Biochemist: The target is 3-hexulose-6-phosphate isomerase: MGNWEYEQMRTIVIDECKKALEAVEADKVQTYLKMITDAEKVFFIGVGRVLLSLEAIAKRYAHLGIRTVVVGQITEPAITQKDILVVGSGSGETLYPAGIARKAKSIGAKIIHIGSNPNSSLREAADLFVRIPVESRAKREDEIHSLQPMTSLFEQALLLFGDTTAMMMIKDRKIDIDSLWEYHANLE

The starting minibinder is: MTEFQREVQRLAERYAELLGLSEEDKQWLIDTALEWAKLFEAHGEADNPKYAVYAAVFMLKNR

Structural biologist: Every structure and effect here is computed, and none is measured.

Biochemist: Would you expect F58I/K61R to help this binder engage the target?

Structural biologist: No, it should hinder engagement severely. On the binder's third helix, Phe58 packs against target Val71, Ile79, Ile100 and Lys103, while Lys61 hydrogen-bonds to the backbone of target Glu76. The variant has no reliable placement. Isoleucine may underfill that greasy patch, but either edit could be responsible.

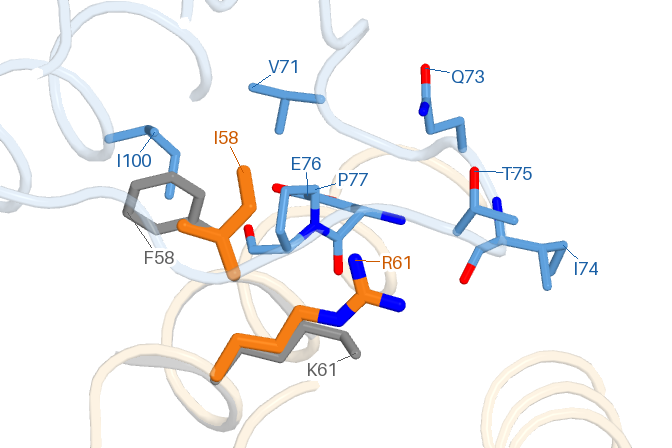
F58I/K61R laid onto the earlier pose near target Val71, Glu76 and Ile100, with old side chains gray, new ones orange and target residues blue. These views use one predicted model apiece and draw its polar contacts as dashes; the discussion ignores those that don't recur across predictions.

Biochemist: Assume E45Y/Y51Q is introduced. Is binding predicted to drop?

Structural biologist: Yes, sharply. The binder's loop residue Glu45 lies against target Leu95 and hydrogen-bonds to its backbone. Its third-helix Tyr51 packs on target Val47 and Tyr96 and bonds to the Gly48 backbone. Losing the carboxylate, the ring or both may explain why the variant's pose becomes uncertain.

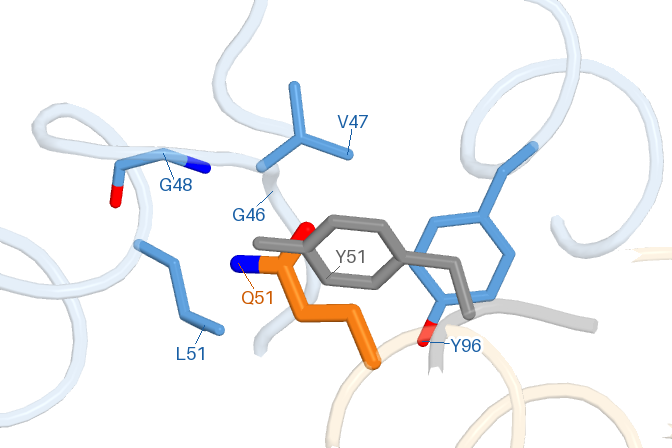
Y51Q near target Val47, Gly48 and Tyr96.

Biochemist: Assess whether E45P alone damages predicted binding.

Structural biologist: It does; modelled binding suffers. Proline keeps no steady contact with target Leu95, and binder Lys61 stops packing on target Glu76. Proline cannot offer glutamate's side-chain hydrogen bond and may also reshape the loop.

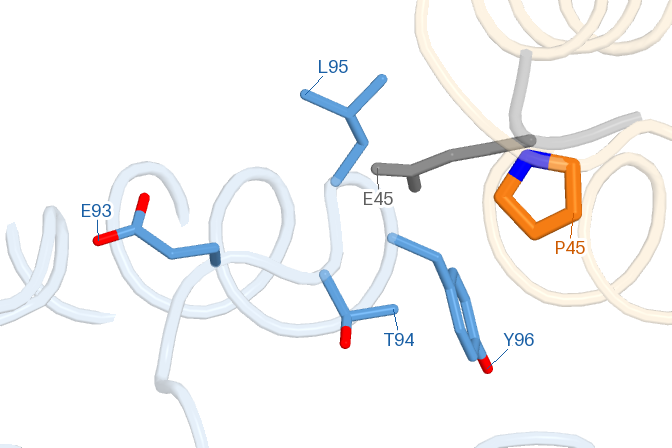
E45P near target Thr94, Leu95 and Tyr96.

Biochemist: Hypothetically, would A55F/N62P make this a worse binder or a better one?

Structural biologist: Far worse, by prediction. On the third helix, binder Ala55 sits against target Tyr96 and Ile100. Binder Asn62 touches target Ala78 and Ile107 and hydrogen-bonds with Lys103 and the Ile79 backbone. No convincing complex emerges. Phenylalanine may be too bulky, and proline may disrupt the helix end and its bonds.

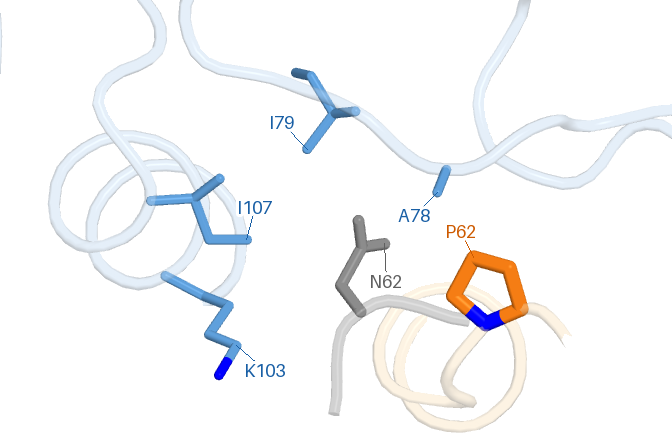
N62P laid onto the earlier pose near target Ala78, Ile79, Lys103 and Ile107.

Biochemist: Does the L18A/Y51L variant retain less predicted affinity than the running best?

Structural biologist: Yes, much less is expected, and its position on the target is unresolved. The binder's first-helix Leu18 only grazes target Ile74, though it may support the fold. Leucine at 51 lacks the hydroxyl to bond with target Gly48, which plausibly contributes.

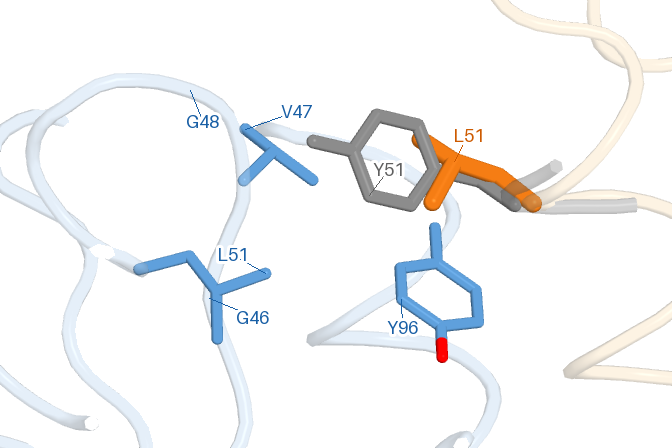
Y51L near target Val47, Gly48 and Tyr96.

Biochemist: Would you expect K38Q to help engagement?

Structural biologist: Yes, it should help, and this variant becomes the running best. Neither lysine nor glutamine at this second-helix position steadily touches the target, so contacts don't explain the gain.

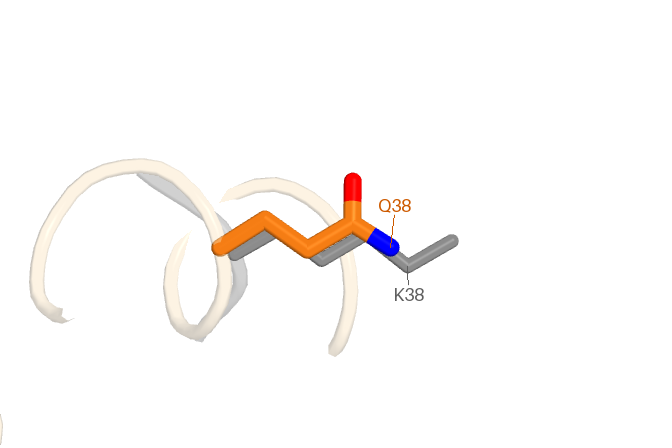
K38Q, with no target residue close enough to draw.

Biochemist: Assume Q38K/F40I is introduced. Is binding predicted to drop?

Structural biologist: Yes, it's predicted to drop. The binder's second-helix Phe40 packs on target Leu95 and Tyr96, whereas isoleucine merely brushes Leu95. Binder Glu45 also loses its packing on Leu95, and binder Asn62 its backbone bond to target Lys103. The ring probably covers this patch better, but undoing the helpful edit at 38 clouds the comparison.

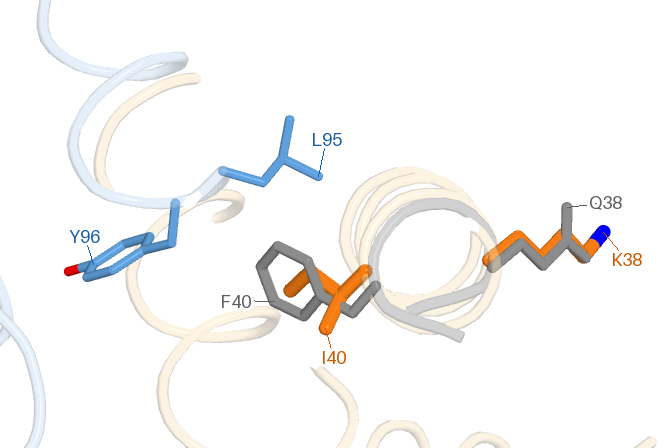
F40I/Q38K with target Leu95 and Tyr96.

Biochemist: Assess whether E45F/F58W damages predicted binding.

Structural biologist: It does; modelled binding suffers badly, with no dependable pose. In the running best, binder Glu45 rests on target Thr94 and Leu95, and phenylalanine cannot reproduce its hydrogen bond. Tryptophan may also crowd the space binder Phe58 fills among target Ile79, Ile100 and Lys103.

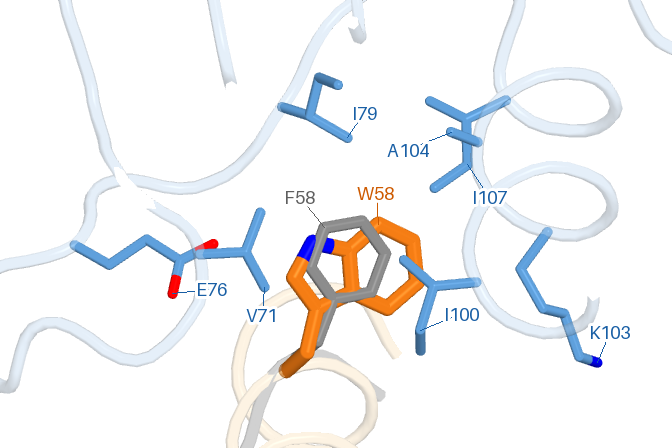
F58W near target Ile79, Ile100 and Lys103.

Biochemist: Hypothetically, would E45L/M59V make binding worse or better?

Structural biologist: Much worse, the prediction says, and the docking becomes doubtful. Leucine cannot bond to the target Leu95 backbone as glutamate does. The binder's third-helix Met59 lies along target Lys103, and valine is shorter and less suited to a helix. Either could matter.

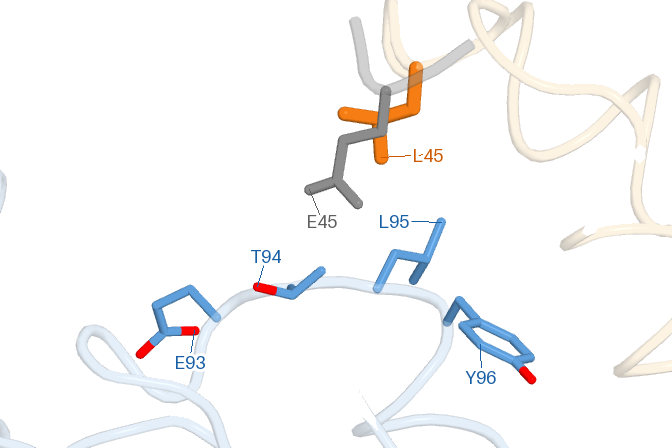
E45L near target Thr94, Leu95 and Tyr96.

Biochemist: Does Y15L/M59I retain less predicted affinity than the running best?

Structural biologist: Yes, far less is predicted. The binder's first-helix Tyr15 packs on target Ile74, a contact leucine drops, and isoleucine at 59 hardly reaches target Lys103. The binder's second-helix Trp36 also leaves target Ile100, and its Asn62 loses the bond to Lys103. Shorter side chains seem to loosen the wider interface.

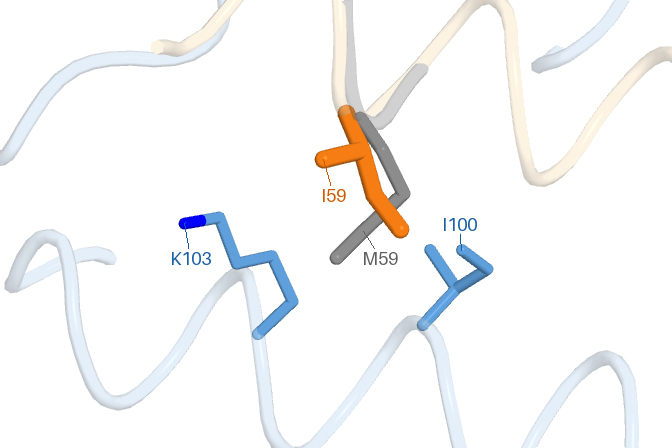
M59I near target Ile100 and Lys103.

Biochemist: Would you expect E45I/F58W to help engagement?

Structural biologist: No, it should hinder it greatly, and again no trustworthy pose appears. Isoleucine gives up the bond to target Leu95, while tryptophan adds bulk beside target Ile100. F58W comes only alongside an edit at 45, so its own cost is unknown.

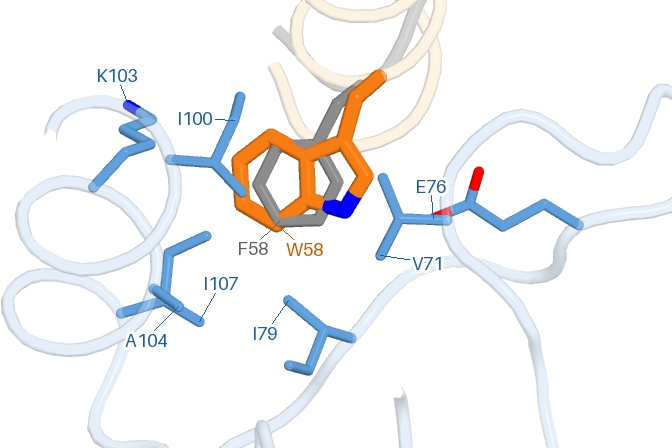
F58W near target Val71, Ile79 and Ile100.

Biochemist: Assume F4Y/N48H is introduced. Is binding predicted to drop?

Structural biologist: No, it's predicted to rise, and these edits join K38Q in the running best. Binder positions 4, in the first helix, and 48, in a loop, make no lasting target contact before or after. The cause is unclear, and neither edit can be credited alone.

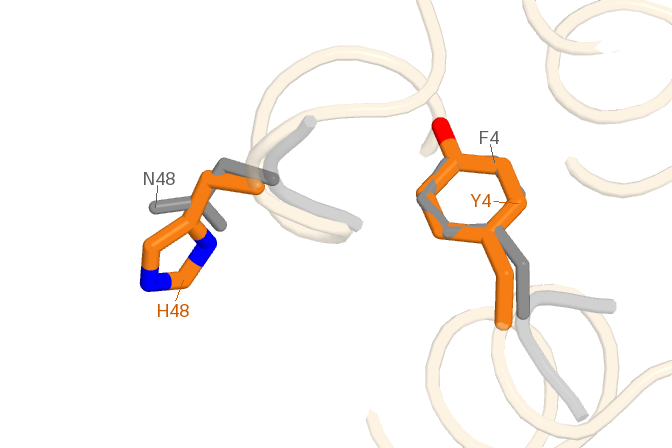
F4Y/N48H, with no target residue within drawing range.

Biochemist: Assess whether A46N damages predicted binding.

Structural biologist: It doesn't; modelled binding is about level, so the running best stands. This binder loop position has no steady target contact either way. Neighbouring Glu45 picks up packing on target Thr94, to no clear benefit.

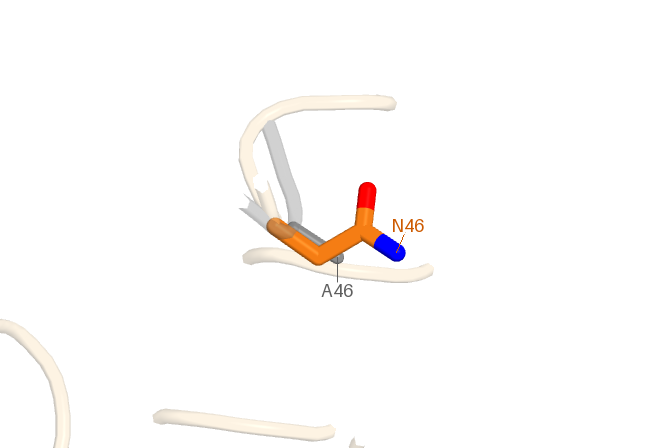
A46N, with no target residue near enough to show.

Biochemist: Hypothetically, would L34M/K61R make binding worse or better?

Structural biologist: Far worse in the prediction. Binder Arg61 keeps lysine's contacts with target Glu76 and even adds a bond to the target Ile74 backbone. Position 34, in the second helix, stays off the interface. The contacts don't account for the loss, and an added hydrogen bond guarantees nothing.

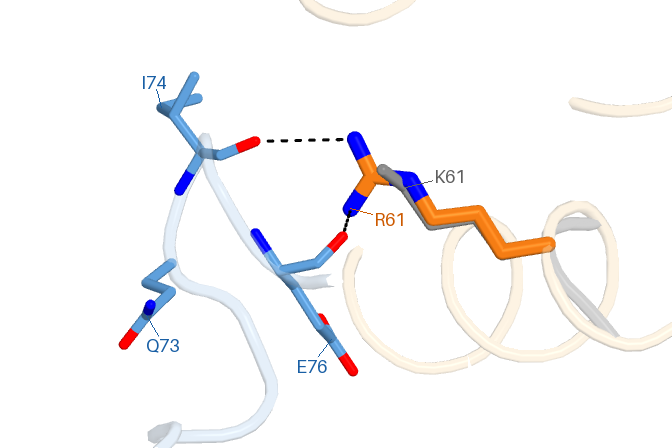
K61R near target Gln73, Ile74 and Glu76.

Biochemist: Does R14E/K61R retain less predicted affinity than the running best?

Structural biologist: Yes, it's predicted to retain less. Binder Arg61 still bonds to the target Glu76 backbone but no longer packs on that residue. The charge reversal at first-helix position 14 involves no steady target contact. Each variant with K61R so far fares worse, which casts suspicion on arginine without isolating it.

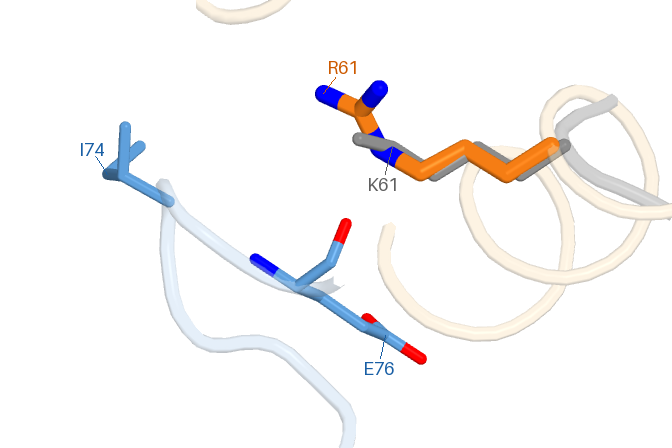
K61R near target Ile74 and Glu76.

Biochemist: Would you expect W28Y/Q38R to help engagement?

Structural biologist: No, predicted engagement seems essentially unaffected, and the running best stays. Both second-helix positions remain off the interface. Arginine restores a positive charge at 38, so charge alone is a doubtful explanation for the earlier K38Q gain.

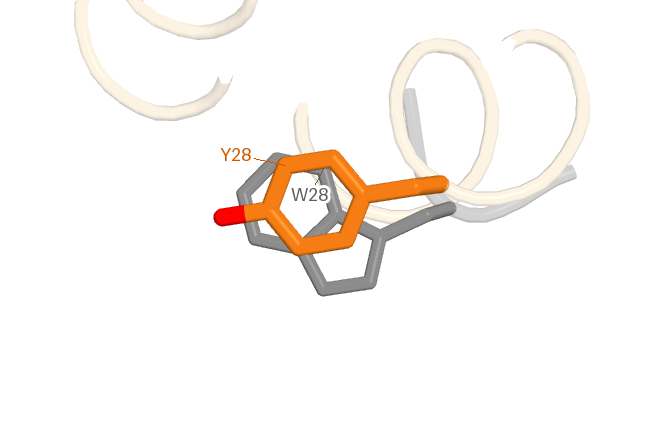
W28Y, with no target residue close enough to draw.

Biochemist: Assume F58E is introduced. Is binding predicted to drop?

Structural biologist: Yes, steeply, with no credible pose remaining. This edit stands alone, so it shows that binder position 58 matters. A carboxylate probably pays heavily for burial against target Val71, Ile79 and Ile100, even with target Lys103 nearby.

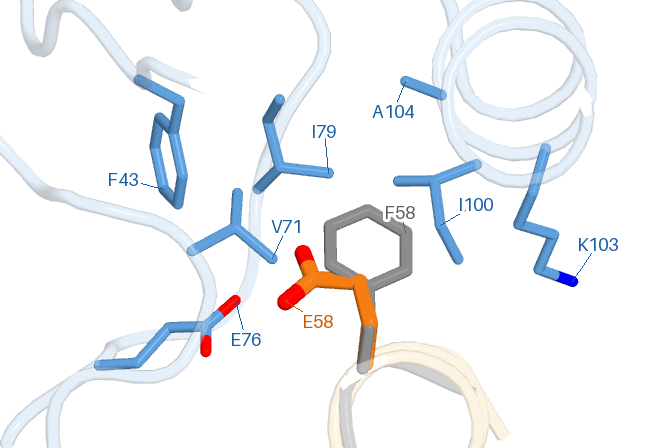
F58E laid onto the earlier pose near target Val71, Ile79, Ile100 and Lys103.

Biochemist: Which design is best overall?

Structural biologist: The one carrying F4Y/K38Q/N48H. It is predicted to bind far better than the start, through a confidently modelled interface with the same contacts. Its sequence is: MTEYQREVQRLAERYAELLGLSEEDKQWLIDTALEWAQLFEAHGEADHPKYAVYAAVFMLKNR

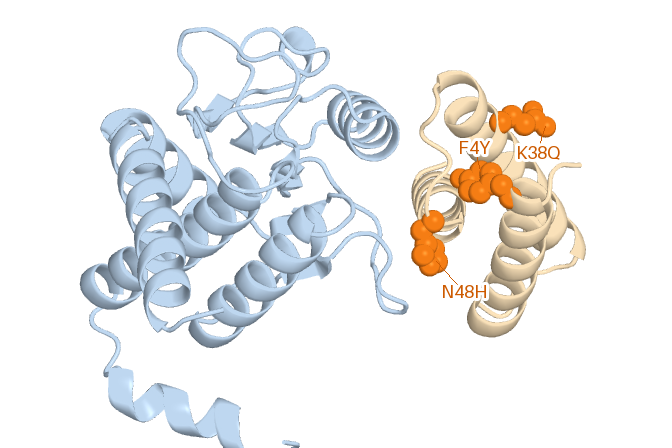
The final complex, with the target pale blue, the binder pale orange and side chains that differ from the start as orange spheres.

Biochemist: What does this target want from a binder?

Structural biologist: The predictions favor aromatic cover for its hydrophobic surface. Binder Phe58 fills the patch around target Val71, Ile79 and Ile100. Binder Phe40, Tyr51 and Tyr54 gather around target Tyr96, with small Ala55 alongside. Binder Tyr15, Trp36, His43 and Met59 cover target Ile74, Ile100, Leu95 and Lys103, respectively.

They also favor polar groups that reach exposed target backbone: binder Glu45 to Leu95, Tyr51 to Gly48, Lys61 to Glu76 and Asn62 to Ile79.

The clearest things to avoid are glutamate at 58 and proline at 45. Paired edits suggest caution with nonpolar side chains at 45, smaller ones at 15, 40, 51 and 59, and arginine at 61. Every predicted gain comes from keeping the contact residues and editing positions outside the interface.